Student: What surface does this nanobody cover on its target, a gammaproteobacterial ABM domain-containing protein?

The target is: MSYQLLVEFNVKPEKLADFVEIMQGAKSAIAGAAGCNGVQVLVSEDQPNKIVLSEHWATKEQHEDYAEAMRASGAMDKMAEFLQELPVSETFLIR

The starting binder is: QVQLVESGGGLVQAGGSLRLSCVVSGSVSRSNSYGWYRQAPGKQRELVAAILDDGNTLYVDSVKGRFTISKDNAKKTVYLQMNSLKPEDTADYFCNLKGLGGGALNVWGQGTQVTVSS

Predicted complex (target, then binder):
Amino acid sequence: MSYQLLVEFNVKPEKLADFVEIMQGAKSAIAGAAGCNGVQVLVSEDQPNKIVLSEHWATKEQHEDYAEAMRASGAMDKMAEFLQELPVSETFLIR
Amino acid sequence: QVQLVESGGGLVQAGGSLRLSCVVSGSVSRSNSYGWYRQAPGKQRELVAAILDDGNTLYVDSVKGRFTISKDNAKKTVYLQMNSLKPEDTADYFCNLKGLGGGALNVWGQGTQVTVSS
């Protein structure tokens, strides 16, 4: 069953440009992962430091495999210095 | 009405350990992220560690390898295990619960003080 993952980041204002560049790299990596059907980097129109990474996965298992590899690599920890607040995620079923 | 209550703070010698607890009351969905923040005197509140709804964690560099965030869904409690404490870890520690989106939950506890003496 395909689904969409949203991850919301709240970025320190002085690091926003660098973070957006990191998200473009993440977008490219996710787009190449097995099971990814699409990925977008979204910037809130009203809150410029709010960035949303939106990922479309063919299966939950393929997303979980990718997420485990990213956690094992320490990639999430490298993002921590850019953030003002904890990141938030939610998965949605696509109907 | 969701509330967070922190406990476990106190005075400890450098090199010691403390475990902070954050008990969640009220109705909460599983789609929330939890974080520990700290605020030292005269400084801005800063993120220390986070645990996302899928169980993934992140840590700031200054605590990586020393602090561990975890959650127990049955007890509705989030923990911060703090080992090898240093004087620079002295701060008020706050638990935060946050959901996705502008209208979602964003709840803070009142904090618990950690003082690390040299």
């Amino acid at each position: 069953m395909s689904y969409q993952l949203l991850v919301e980041f709240n970025v320190k204002p002085e690091k926003l440009a660098d973070f957006v560049e990191i998200m473009q790299g993440a977008k490219s990596a996710i787009a190449g992962a097995a099971g990814c059907n699409g990925v977008q980097v979204l910037v809130s129109e009203d809150q410029p430091n709010k960035i949303v990474l939106s990922e479309h996965w063919a299966t939950k298992e393929q997303h979980e495999d990718y997420a485990e590899a990213m956690r094992a690599s320490g990639a999430m920890d490298k993002m921590a210095e850019f953030l003002q607040e904890l990141p938030v995620s939610e998965t949605f079923l696509i109907r | 009405q969701v509330q967070l209550v922190e406990s476990g703070g106190g005075l400890v010698q450098a090199g010691g350990s403390l475990r902070l607890s954050c008990v969640v009351s009220g109705s909460v969905s599983r789609s929330n992220s939890y974080g520990w923040y700290r605020q030292a005197p005269g400084k801005q509140r800063e993120l220390v560690a986070a645990i996302l709804d899928d169980g993934n964690t992140l840590y700031v560099d200054s605590v990586k390898g020393r602090f561990t965030i975890s959650k127990d869904n049955a007890k509705k409690t989030v923990y911060l295990q703090m080992n090898s404490l240093k004087p620079e870890d002295t701060a008020d520690y706050f638990c935060n619960l946050k959901g996705l989106g502008g209208g979602a939950l964003n709840v803070w506890g009142q904090g618990t003080q950690v003082t690390v003496s040299s």

Tutor: It covers strand residues, an adjoining loop and a helical stretch, where hydrophobic side chains lie among acidic ones. All structures and binding outcomes here are computed, not measured.

Student: Take L58E with G99T. The binder's Leu58, in CDR2, rests against target Met76, Ala80 and Pro87, while Gly99 in CDR3 grazes Val88.

Tutor: The pair is computed to be strongly unfavorable. No reliable pose emerges. Putting charge on a hydrophobic patch may be costly, but neither change is isolated.

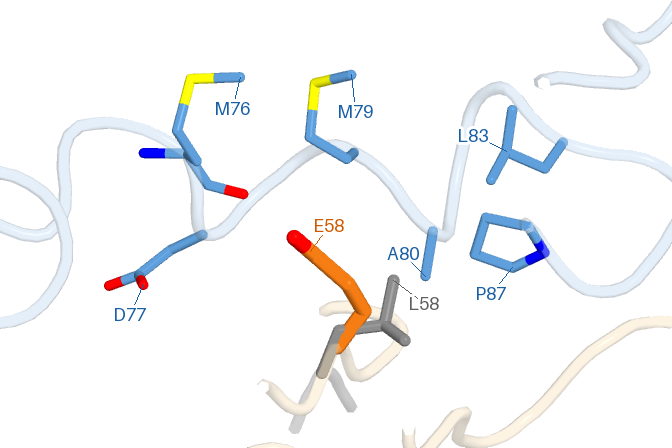
L58E near target Met76, Ala80 and Pro87, with the old side chain gray, the new one orange and target residues blue. The close-ups each come from a single predicted structure, whose polar contacts are dashed; only those that persist from model to model count as bonds in the text.

Student: What about S33N with D53F? Ser33 in CDR1 touches target Leu86 and Val88 and hydrogen-bonds to Pro87's backbone; Asp53 in CDR2 hardly reaches Ser89.

Tutor: This is a better predicted binder and becomes the parent sequence, the basis for further changes. Asn33 gives up target Val88 but adds a hydrogen bond to Ser89. Phe53 lies against target Leu5, His63, Ser89 and Thr91. Burying that ring may outweigh losing binder Lys64's salt bridge to target Asp77, though either change could contribute.

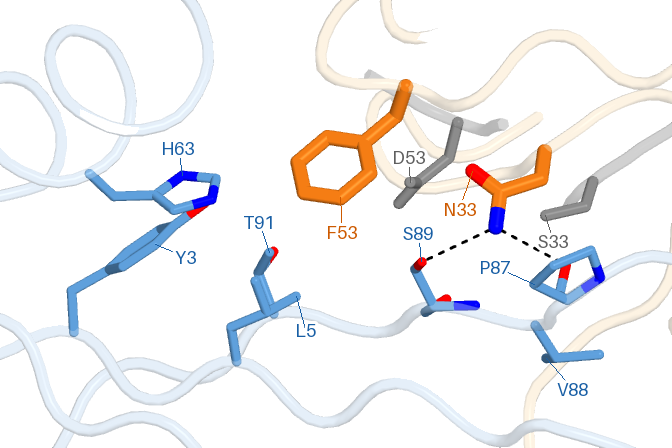
S33N and D53F with target Leu5, His63, Pro87, Ser89 and Thr91.

Student: And L58M? Leu58 now contacts target Met76, Met79 and Pro87.

Tutor: The predicted effect is positive, so Met58 joins the parent sequence. It keeps those partners and adds target Ala80, while binder Asn56 and Tyr59 gain hydrogen bonds to the target backbone. Flexible, unbranched methionine probably fits this hydrophobic patch more closely.

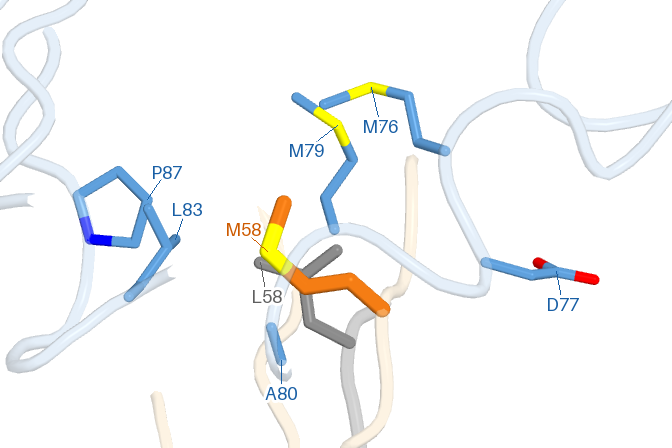
L58M among target Met76, Met79, Ala80 and Pro87.

Student: How does F53L fare, replacing the ring that meets target Leu5, His63, Ser89 and Thr91?

Tutor: It is a much poorer predicted binder. Of those partners Leu53 retains only Ser89, and binder Asn33 shifts its contacts. Leucine seems too small to span the site.

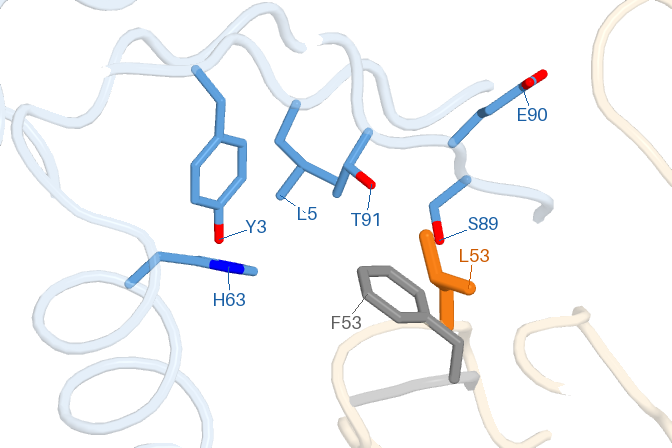
F53L beside target Leu5, His63, Ser89 and Thr91.

Student: Binder Gly99 only brushes target Val88 and Ser89. What does G99S do?

Tutor: The prediction is essentially unchanged, so glycine stays. Ser99 remains just as peripheral, although binder Ser31 gains a hydrogen bond to target Ser89's backbone.

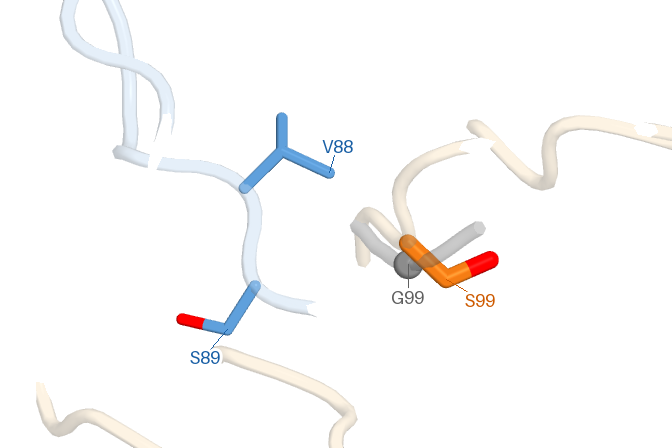
G99S near target Val88 and Ser89.

Student: And G99I, at that same lightly touching glycine?

Tutor: The predicted effect is neutral again, and the change is not kept. Ile99 finds no lasting partner, and binder Lys98 loses contact with target Leu86. Side chains at 99 probably contribute little to the interface.

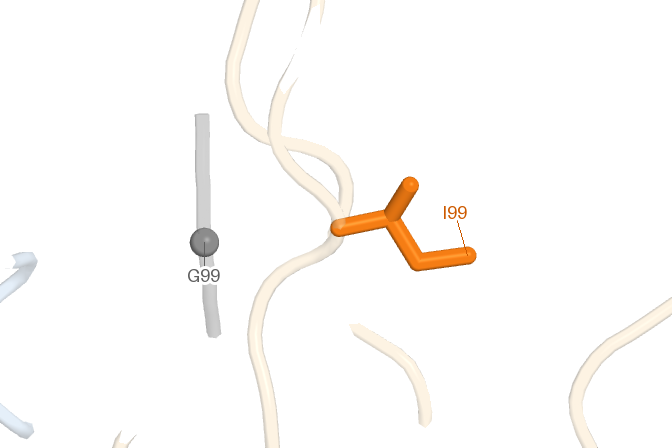
G99I, with the old binder laid onto the new pose and no target residue close enough to draw.

Student: Consider G35V with Y59H. Gly35 in CDR1 skims target Leu86, and Tyr59 in CDR2 shares a backbone-to-backbone hydrogen bond with target Asp77.

Tutor: The predicted effect is strongly negative, with no trustworthy pose to inspect. Valine might crowd target Leu86, but histidine could also be responsible.

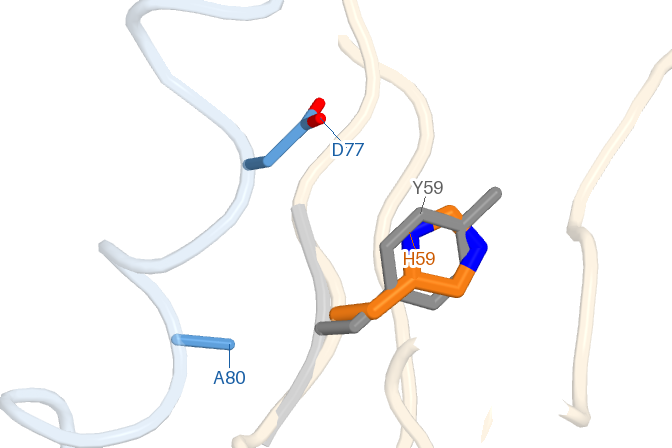
Y59H near target Asp77 and Ala80, with the variant laid onto the earlier design's pose.

Student: What of S31N with Y34V in CDR1? Ser31 lightly touches target Ser89, Glu90 and Thr91, and Tyr34 just reaches Leu86.

Tutor: This variant is predicted to be about level with the parent sequence, which stands. Asn31 contacts target Glu90 and hydrogen-bonds to Thr91, while Val34 stays marginal. The new bond may merely replace one with water.

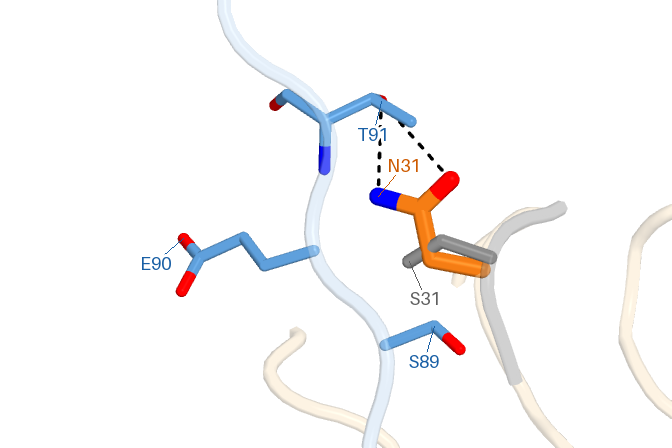
S31N alongside target Ser89, Glu90 and Thr91.

Student: Suppose G35L comes with Y59A, again replacing the glycine by target Leu86 and the tyrosine bonded to target Asp77.

Tutor: That combination is computed to be highly unfavorable, and its placement is uncertain. Alanine can still make backbone bonds, so I suspect bulk at 35, though losing the tyrosine ring could matter.

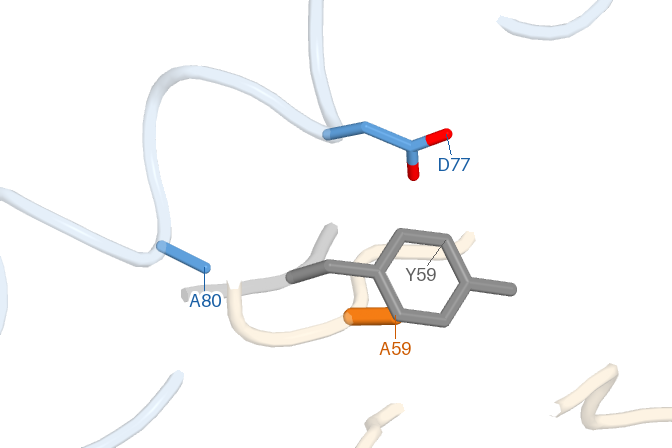
Y59A near target Asp77 and Ala80.

Student: Leu52 in CDR2 sits against target Pro87. How about L52F?

Tutor: It makes a poorer predicted binder. Phe52 keeps Pro87 and adds target Met76, so the contacts do not explain the decline.

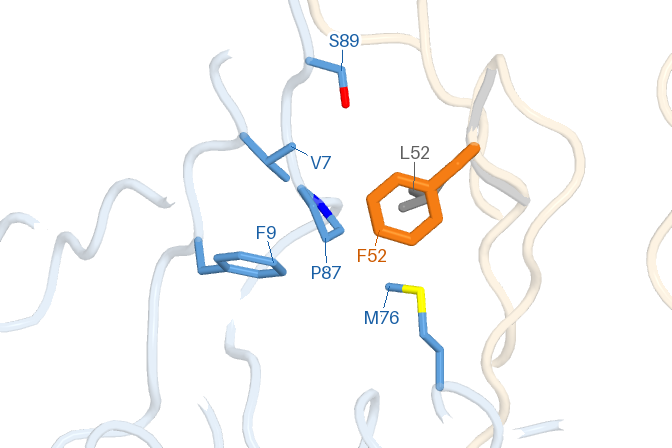
L52F with target Val7, Phe9, Met76 and Pro87.

Student: What happens with N33D and F53E? Asn33 engages target Leu86, Pro87 and Ser89, and Phe53 covers the site around target Leu5 and His63.

Tutor: A large negative effect is predicted. Asp33 shifts to target Val88 and Ser89's backbone, while Glu53 scarcely meets Ser89 and Thr91. Losing the ring and adding negative charge near an acidic surface could both hurt.

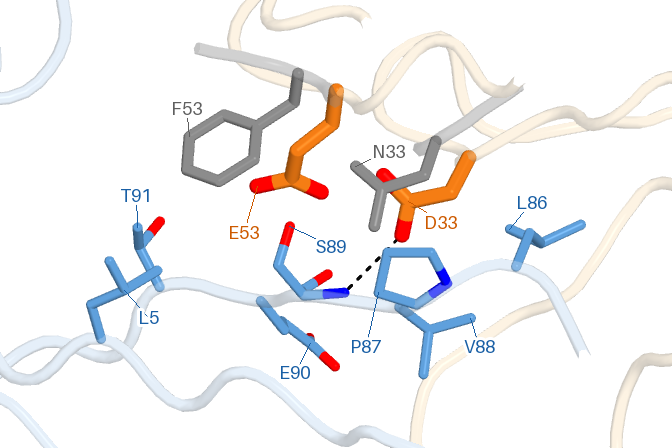
N33D and F53E with target Leu5 and Leu86 through Thr91.

Student: And D54R? Asp54 in CDR2 leans on the target's helical Ala67.

Tutor: This change is computed to be very unfavorable. Arg54 keeps Ala67 and adds hydrogen bonds to target His63 and Arg71, but binder Asn56 loses its bond to Arg71's backbone. Positive charge may sit badly near target Lys60 and Arg71.

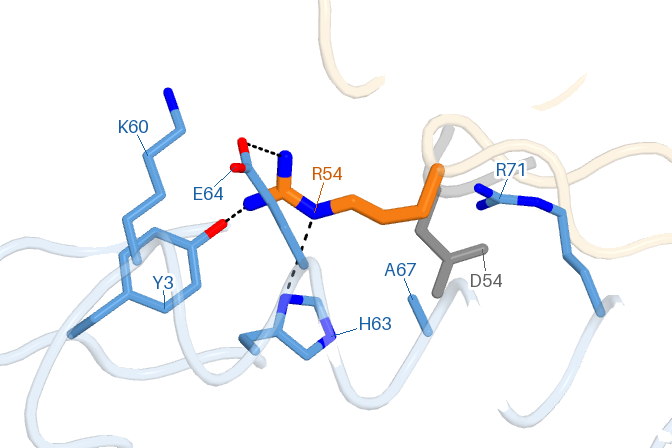
D54R among target Lys60, His63, Ala67 and Arg71.

Student: Take T57H with N96F. Thr57 in CDR2 grazes target Met76 and Asp77, and Asn96 in CDR3 brushes Leu86.

Tutor: The predicted effect is negative. His57 hydrogen-bonds to target Asp77 and Phe96 presses against Leu86, gains that neither explain the result nor show which change causes it.

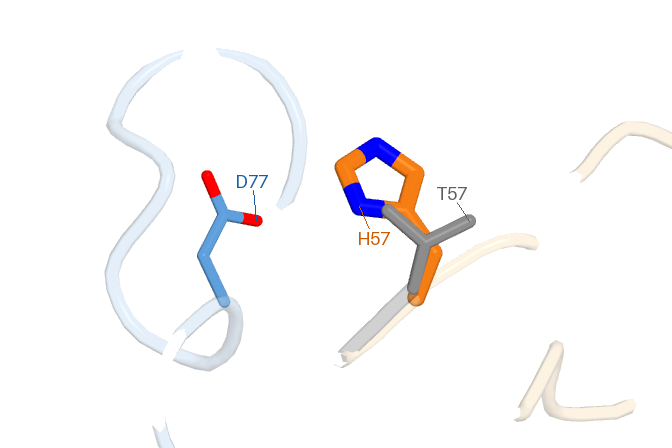
T57H beside target Asp77.

Student: What does G35S do alone, given that glycine's faint contact with target Leu86?

Tutor: The variant is a far poorer predicted binder, without a dependable pose. Even a small side chain is costly here. Glycine probably leaves room for target Leu86, or permits a local shape the binder needs.

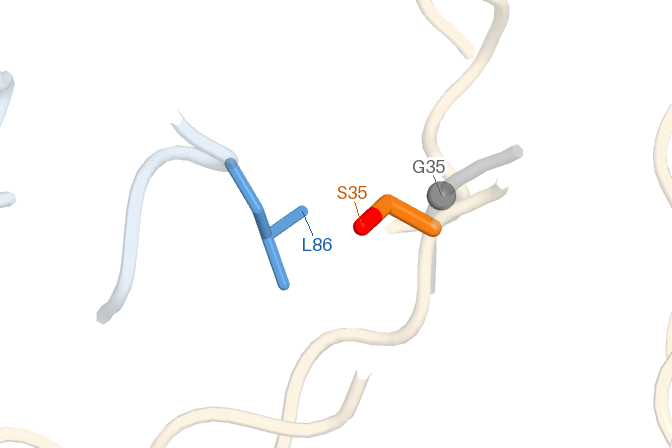
G35S next to target Leu86.

Student: Leu100 in CDR3 lies against target Val88 and Glu90. What about L100R?

Tutor: It is computed to be favorable and enters the parent sequence. Arg100 preserves both contacts and forms a salt bridge with target Glu8. Its long stem apparently substitutes for leucine while its charged tip complements the acidic strands.

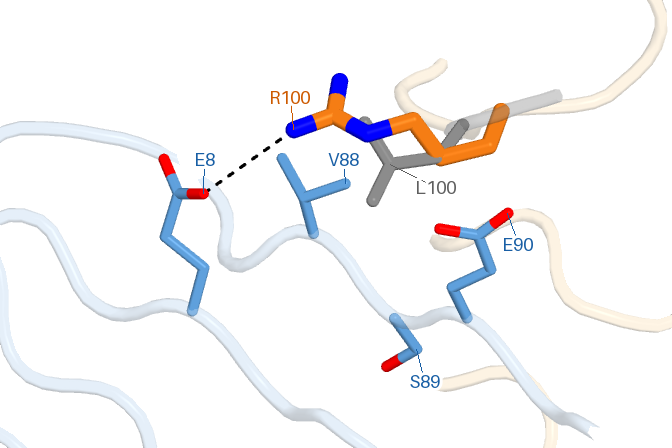
L100R with target Glu8, Val88 and Glu90.

Student: How does F53I compare? Phe53 still contacts target Leu5, His63, Ser89 and Thr91.

Tutor: Its predicted effect is sharply negative. Ile53 holds only Ser89, and binder Met58 loses target Pro87. As with leucine, hydrophobicity seems insufficient without the ring's breadth.

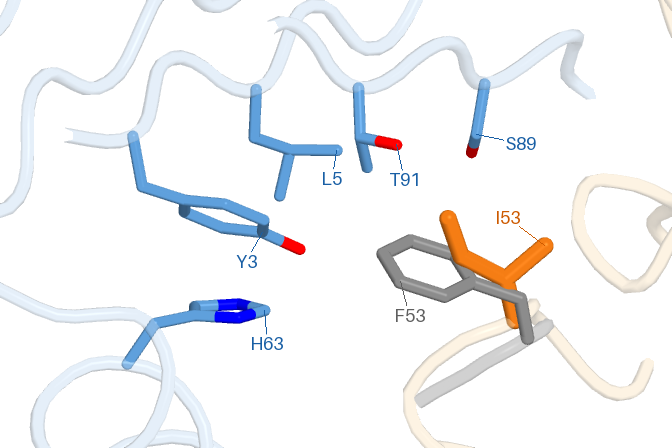
F53I near target Leu5, His63, Ser89 and Thr91.

Student: And G35N with T57A? Gly35 skirts target Leu86, while Thr57 has only slight contact with target Met76 and Asp77.

Tutor: Together they give a much poorer predicted binder with no credible pose. That fits the other replacements of Gly35, although the share of T57A is unknown.

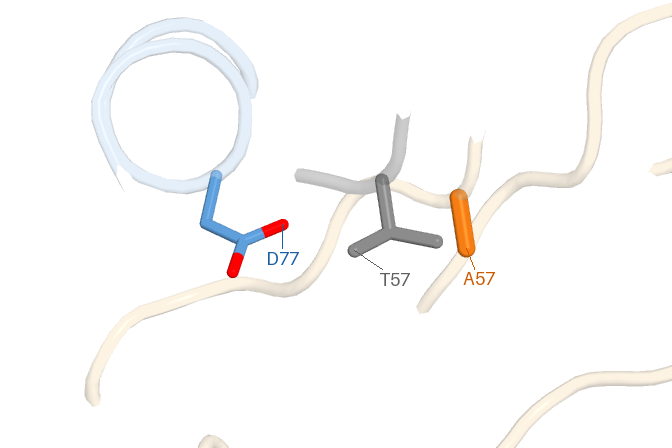
T57A beside target Asp77.

Student: Which design comes out best overall?

Tutor: The one carrying S33N, D53F, L58M and L100R, a far better predicted binder than the start, with a confidently modelled interface: QVQLVESGGGLVQAGGSLRLSCVVSGSVSRSNNYGWYRQAPGKQRELVAAILFDGNTMYVDSVKGRFTISKDNAKKTVYLQMNSLKPEDTADYFCNLKGRGGGALNVWGQGTQVTVSS

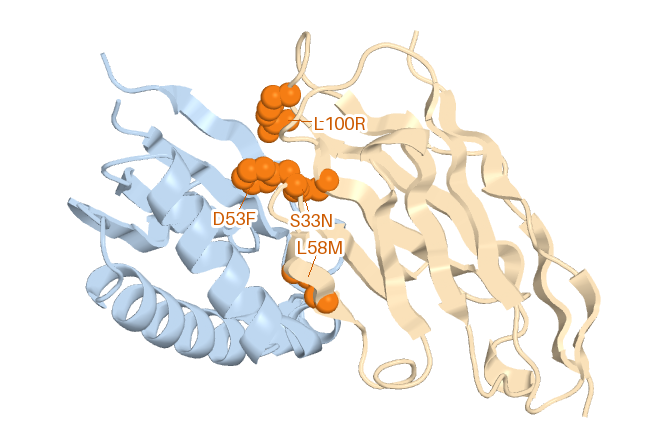
The whole final complex, target pale blue and binder pale orange, with side chains that differ from the start as orange spheres.

Student: So what does this target want from a binder?

Tutor: The predictions favor phenylalanine at binder position 53, spanning target Leu5, His63, Ser89 and Thr91, and methionine at 58 against target Met76, Met79, Ala80 and Pro87. They favor long, positive side chains in CDR3, where Arg100 pairs with target Glu8 and Lys98 with Glu85.

In the best model, binder Asn33, Tyr37, Leu47, Asn96 and Lys98 surround target Leu86, while binder Asn33, Tyr37, Asn56 and Tyr59 hydrogen-bond to the target backbone, though their individual contributions are not isolated. Binder positions 31, 34 and 99 appear tolerant of the changes seen in the neutral variants.

The predictions also favor keeping the binder's Gly35, Leu52 and Asp54. They argue against adding a side chain at 35, phenylalanine at 52, smaller aliphatic residues at 53, arginine at 54 and, less certainly, negative charge at 33, 53 or 58. Extra contacts alone do not ensure a better predicted binder; shape and charge apparently have to suit each patch.